The target was a DUF4174 domain-containing protein from Rhodobacterales. The site of interest consisted mainly of a helix and the loop following it, with the end of the chain lying nearby. The binder was a nanobody (VHH) of 116 residues.

Target sequence: MATYLISFRVANDRTYADRYASLVDTIKSEAENSTTWDETTSLIIIKSSKSTQTLATAIYLGSSVASSDTILVVNASNGTYATRGEVKYPSTLANLFDGNTLARSLFG

Starting nanobody sequence: EVQLVESGGGLVQPGRSLTLSCAASGFILRNNDAGWYRQAPGKQRELVAAIEGDSIDYADSVKGRFTISRDNAKNSIYLQMNSLRPEDTALYYCAAKRLRTGASYWGQGTQVTVSS

This is the structural model for those sequences.
């Protein structure tokens, strides 16, 4: 069981509202005890027993987010992270986490 | 028209094996993400296994027992399920995601029942 910070950016296009709603609903469905914290823009905090990569997969595959969107999943308990979608500076992100976990690209 | 059609479910005894298949039409699986979900009665649907590009991921409960694979010539994905347990009993769904649009597609599901 770990605490996850899930940050996201949904690209602003014709299907933005639908993809955003789908992503938020998917994140909430992953939350242990249906408990979420979402008082800031585009960040949701949950608990989950899934590993960092498995949670990122569940959120990405289970929602309508697209390759132009960005998802960052951070395991606050062990310092690992995972990404999905567009990441412009993946090496910078990895260095900020001391290379603990490289982002998985779904376009890779 | 995109369609995903699952097959291969059935009733099996604990410890036995099954292979599920998912055939896709209307898009090319090789260029998209796909996976298997399952839903037991009264429970939420959960991810079992996924292929994302060259990367494969499994739910912890199935690691070492289940194997996902893709056959691009048949435009299909498979789930080899070994050492089946009663708690694997569920309706198994194939899912795919079109990368550029984010559109999700789901099959109708194939039932797997593990009972002695």
């Amino acid at each position: 069981m770990a605490t996850y910070l899930i940050s996201f950016r949904v690209a602003n296009d014709r299907t933005y509202a639908d993809r955003y709603a789908s992503l938020v609903d998917t994140i909430k469905s992953e939350a242990e005890n249906s408990t979420t914290w979402d008082e800031t823009t585009s960040l949701i905090i949950i608990k989950s027993s899934k590993s960092t990569q498995t949670l990122a997969t569940a959120i990405y595959l289970g929602s309508s987010v697209a390759s132009s969107d960005t998802i960052l999943v951070v395991n606050a308990s062990n310092g690992t992270y995972a990404t999905r979608g567009e990441v412009k500076y993946p090496s910078t992100l990895a260095n900020l986490f001391d290379g603990n976990t490289l982002a998985r690209s779904l376009f890779g | 028209e995109v369609q995903l059609v699952e097959s291969g479910g059935g009733l099996v005894q604990p410890g036995r094996s099954l292979t599920l298949s998912c055939a896709a039409s209307g898009f090319i699986l090789r260029n998209n993400d796909a996976g298997w979900y399952r839903q037991a009665p009264g429970k939420q649907r959960e991810l079992v296994a996924a292929i994302e590009g060259d990367s494969i991921d499994y739910a912890d409960s199935v690691k070492g027992r289940f194997t996902i694979s893709r056959d691009n010539a048949k435009n299909s994905i498979y789930l080899q399920m070994n050492s089946l347990r009663p708690e694997d009993t569920a309706l198994y769904y194939c899912a795919a995601k079109r990368l550029r649009t984010g559109a999700s597609y789901w099959g109708q599901g194939t039932q797997v029942t593990v009972s002695s």

Residues were numbered sequentially along each chain, without an antibody scheme. All structures and binding effects came from computation rather than measurement. Each candidate was made from the running best and compared with it, beginning with a starting design that had no reliable pose on the target.

The substitution S55D, in CDR2, was predicted to be roughly neutral for binding. Neither version could be placed with confidence, so contacts offered no explanation, and the starting design was retained.

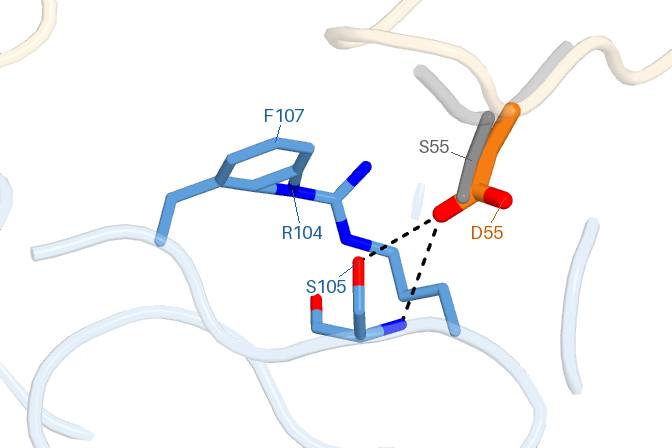
S55D is shown with target R104, S105 and F107, with the old side chain in gray, the new one in orange and target residues in blue. Throughout, dashed lines are the polar contacts of just the one model drawn; some don't hold up in repeat predictions, and the text doesn't count them.

A34G, in CDR1, appeared to boost modelled binding and gave a new running best. A credible pose emerged, with G34 just grazing target L61. Removing the methyl group may have made room for that leucine.

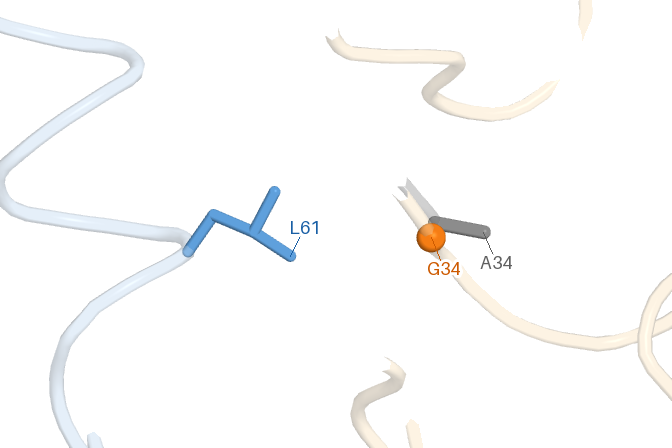
A34G is shown beside target L61.

Together, L99D and T101R in CDR3 impaired computed binding and were not kept. Binder L99 had rested against target S67 and shared a backbone hydrogen bond with it, whereas D99 held no lasting contact and R101 only brushed target A66. Packing elsewhere also shifted. Loss of the backbone pairing was a plausible cause, although this candidate could not separate the substitutions.

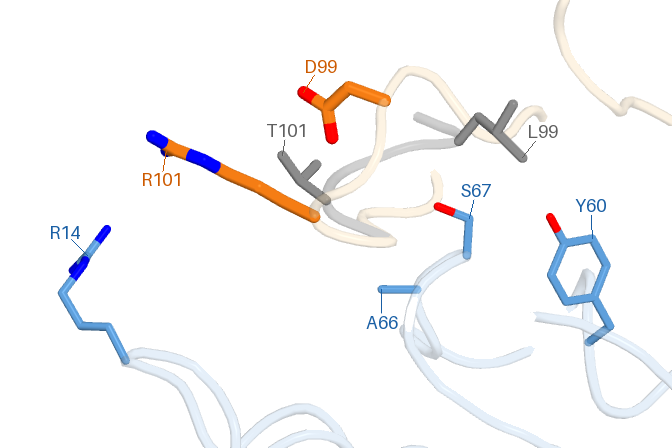
L99D and T101R are shown with target R14, Y60, A66 and S67.

The model suggested that K97Q, in CDR3, left affinity far lower than before. The lysine had hydrogen-bonded to the backbone of target Y60, S63 and V65 while packing against Y60, L61 and V65; with glutamine, no dependable pose remained. Backbone carbonyls exposed at the end of a helix suit a positively charged amine, which a shorter, neutral amide probably could not replace.

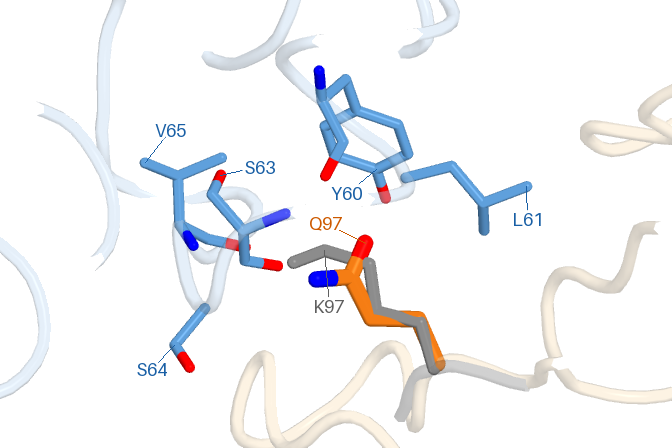
K97Q is overlaid on the earlier design's pose, with target Y60, L61, S63, S64 and V65.

K97S with G102L, both in CDR3, was a large loss for predicted binding, and the candidate could not be reliably positioned. Serine presumably fell short of the target backbone that lysine had reached, while leucine added bulk where G102 had skimmed target S63 to A66. Either could have contributed.

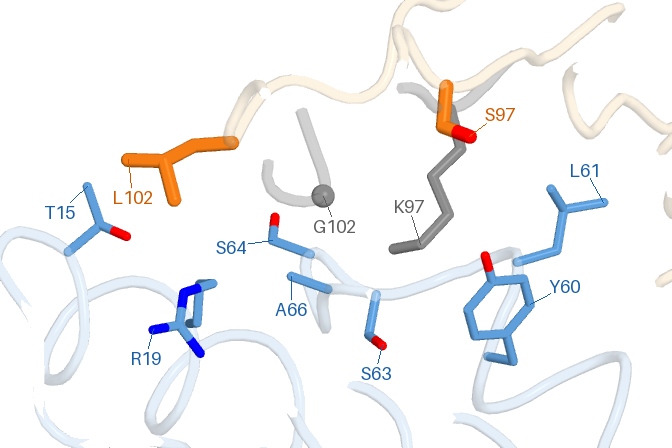
K97S and G102L are overlaid on the earlier design's pose, with target residues including R19, Y60, L61 and S64.

For the candidate carrying D33W in CDR1 and R100T in CDR3, the expected strength of binding shrank. Binder D33 had hydrogen-bonded to target Y60 and packed against it; W33 lost that bond but spread over target T57, Y60, L61 and F107. Position 100 stayed at the margin of target A66 and S67. Meanwhile, framework Y37 of the binder lost its hydrogen bonds to the backbone of target A58 and G62, suggesting that the broader packing came at a cost elsewhere.

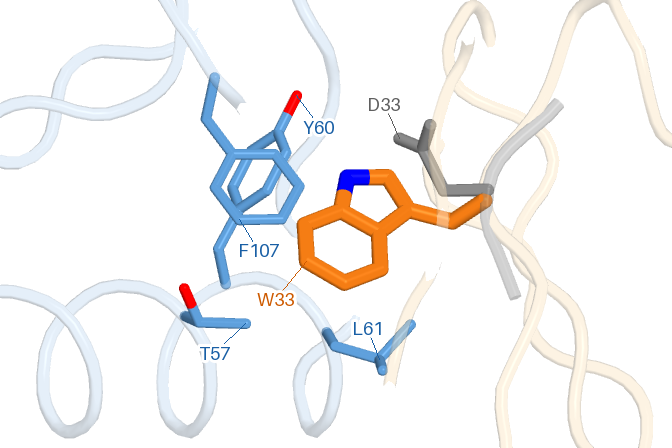
D33W is shown with target T57, Y60, L61 and F107.

The computed effect of G102S with S104R, in CDR3, was strongly unfavorable for binding. Binder S104 had hydrogen-bonded to the backbone of target S63, and G102 had lain along the same loop, but the candidate's placement was uncertain. Enlarging either residue might have crowded that loop.

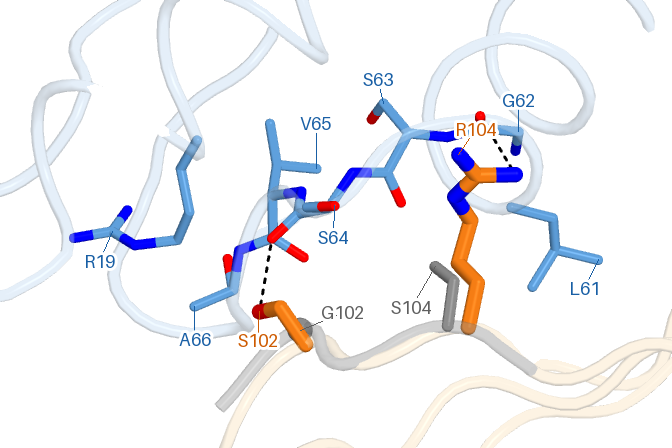
G102S and S104R are shown with target R19 and L61 to A66.

G34F, in CDR1, appeared to compromise predicted binding. The light contact with target L61 gave way to an unresolved pose. Since glycine outperformed both alanine and phenylalanine, this position seemed to have little room for a side chain.

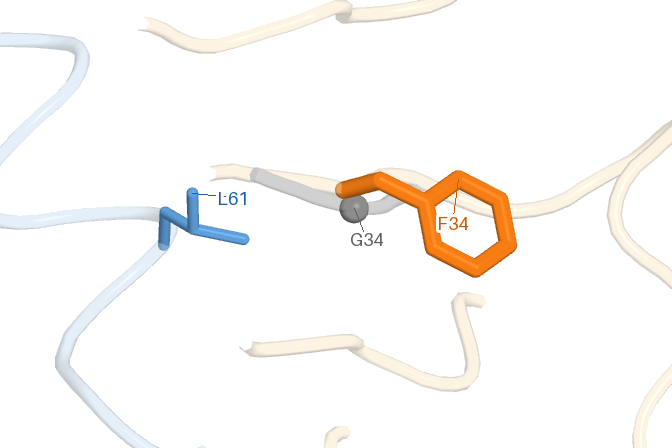
G34F is shown beside target L61.

Modelling T101R alone gave impaired binding. This CDR3 threonine had made only glancing contact with target R19, S64 and A66, yet arginine left no trustworthy pose. A long, positive side chain near target R19 may have been repelled, and the result suggested that T101R had contributed to the earlier decline alongside L99D.

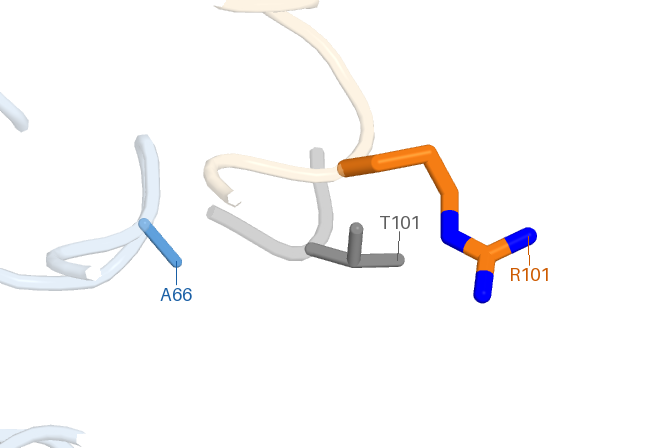
T101R is shown beside target A66.

With A59G, in CDR2, the model put affinity lower than before. The alanine's faint contact with target T54 disappeared, as did the packing of binder L47 on target A58 and the hydrogen bond from binder Y37 to that residue's backbone. Glycine may have loosened this part of the nanobody. The running best still carried only A34G.

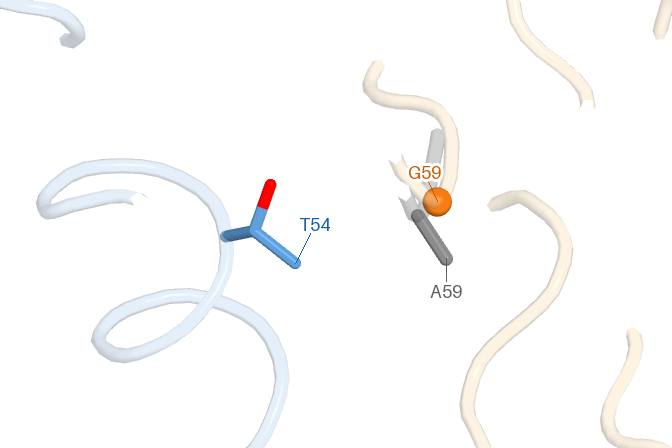
A59G is shown beside target T54.

D33M in CDR1 with E52R in CDR2 was a large gain for predicted binding, and both were carried forward. M33 exchanged the aspartate's hydrogen bond to target Y60 for nonpolar packing across Y60 and L61. Binder E52 had lain against target Y60 and formed a salt bridge with target R84, whereas R52 lightly touched the target's terminal L106, F107 and G108. Binder L99 also settled onto target Y60, while binder K97 stopped packing against Y60 and V65. Removing negative charges from beside this hydrophobic patch and supplying a flexible methionine may have outweighed the lost polar bonds, but neither substitution could be credited alone.

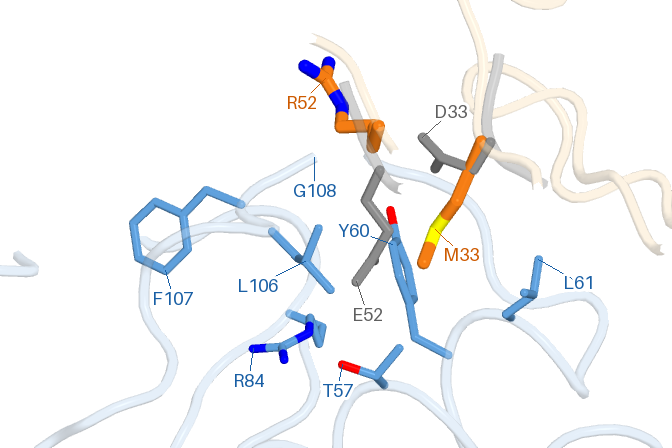
D33M and E52R are shown with target T57, Y60, L61, R84 and L106 to G108.

With S104V, in CDR3, the computed strength of binding grew, and this candidate became the running best. Valine gave up the serine's hydrogen bond to the backbone of target S63 and made slight contact with target L61 and S63; binder Y37 also lost its bond to target A58. A small nonpolar group may have suited the neighborhood of L61, though the contacts did not clearly explain the gain.

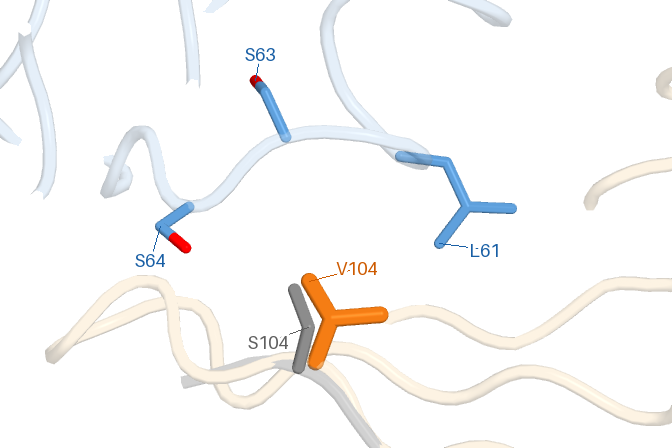
S104V is shown with target L61, S63 and S64.

R100E, in CDR3, was about neutral for predicted binding and was not adopted. Both side chains merely grazed target A66 and S67, so the reversed charge probably lay mostly in solvent.

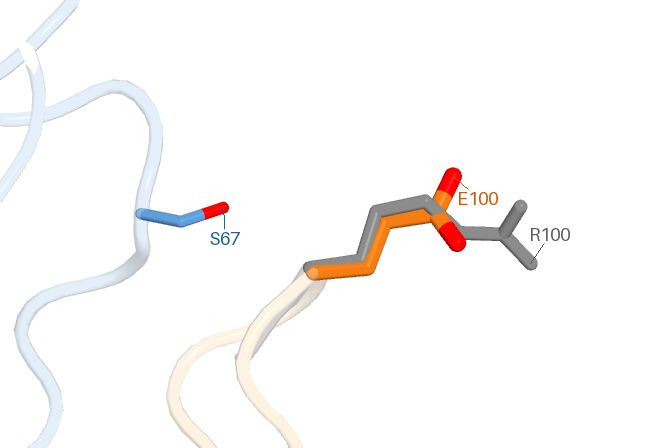
R100E is shown beside target S67.

L29F with N31G, in CDR1, appeared neutral in the model, leaving the running best unchanged. Neither position engaged the target consistently before or after. Binder D57 gained a hydrogen bond to target T54 and binder K97 regained packing on target Y60, without evident benefit.

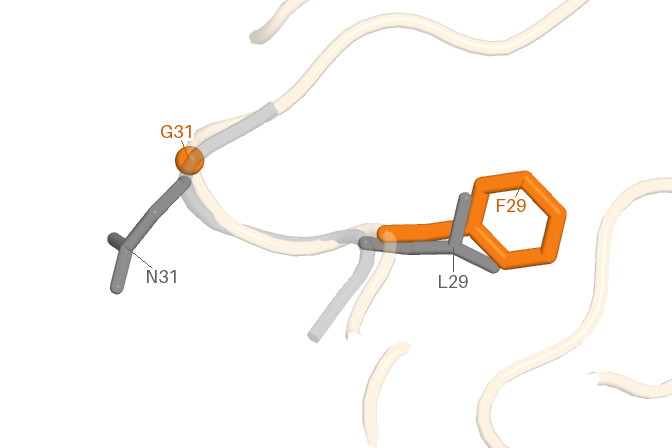
L29F and N31G are shown with no target residue close enough to draw.

G102I, in CDR3, greatly impaired computed binding. Glycine had fitted beside target S63 to A66, whereas the branched isoleucine left no convincing pose. This candidate isolated position 102 and agreed with those containing leucine or serine there, suggesting that the close approach of the loops, or the shape of CDR3, depended on glycine.

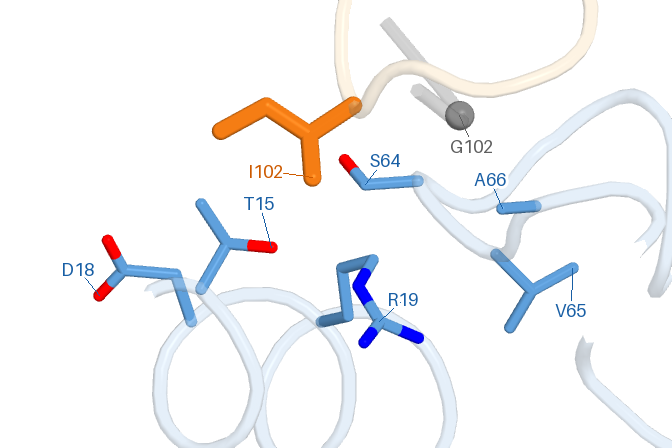
G102I is shown with target T15, D18, R19 and S64 to A66.

The model suggested that N31G alone left affinity about where it was, and it was not kept. This CDR1 position again had no persistent partner. Added contacts from binder D57 to target T54 and from binder K97 to target Y60 made no clear difference.

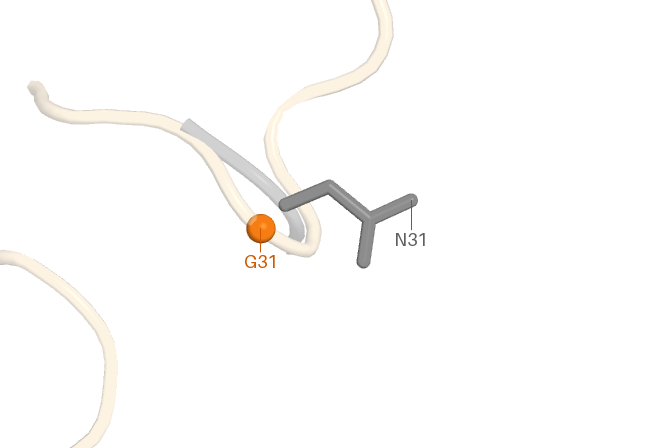
N31G is shown with no target residue within drawing distance.

L99K, in CDR3, was a loss for predicted binding. Lysine preserved the hydrogen bonds from its backbone to target S67, but packed against S67 instead of target Y60. Binder Y37 and K97 recovered contacts with target A58 and Y60, respectively, without compensating. The leucine's nonpolar contact with the aromatic ring therefore seemed to matter beyond the backbone pairing.

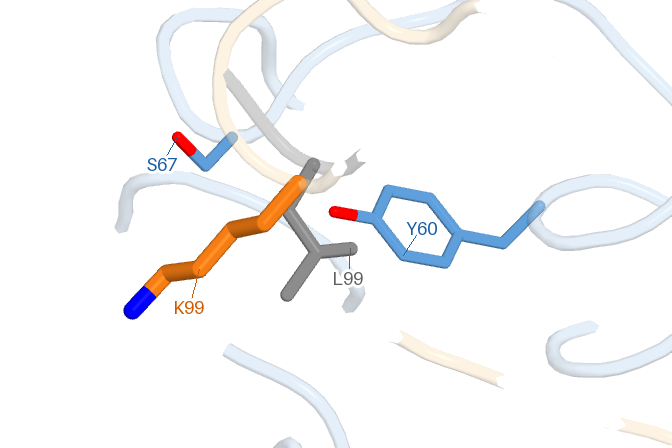
L99K is shown with target Y60 and S67.

The best design overall carried D33M, A34G, E52R and S104V. It was predicted to bind far better than the starting design, with a confidently modelled interface.

Final nanobody sequence: EVQLVESGGGLVQPGRSLTLSCAASGFILRNNMGGWYRQAPGKQRELVAAIRGDSIDYADSVKGRFTISRDNAKNSIYLQMNSLRPEDTALYYCAAKRLRTGAVYWGQGTQVTVSS

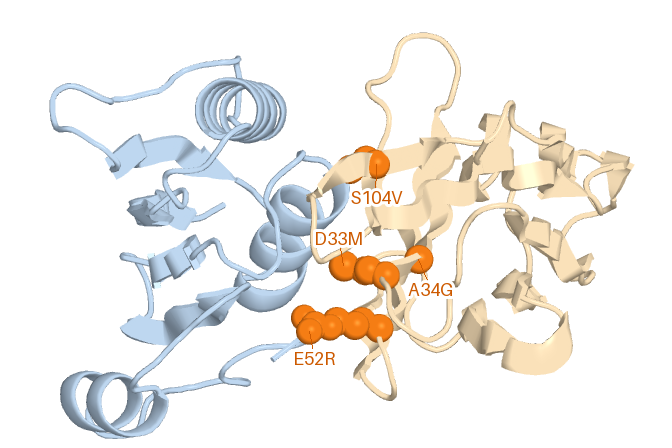
The whole final complex is shown with the target in pale blue, the binder in pale orange and the side chains that differ from the start as orange spheres.

The predictions favored a binder that covered target Y60, L61 and F107 with nonpolar surface while hydrogen-bonding to the adjoining loop backbone. Binder K97 supplied a long, positive side chain to the backbone of target Y60, S63 and V65, and binder L99 combined hydrophobic packing on Y60 with backbone pairing to target S67. Binder M33 and R52, favored as a pair, both reached target F107 in the final model, and valine was preferred to serine at binder position 104. The nanobody's Y37, L47, D57 and Y58 lined the target helix, and its S55 met target L106 and F107, though side-chain preferences at these positions were largely untested.

The predictions also favored glycine at binder positions 34 and 102, where space appeared tight. They argued against shorter, neutral residues at 97, charged residues at 99, arginine at 101, glycine at 59 and the pairing of D33W with R100T, whereas L29F, N31G and R100E were tolerated without advantage.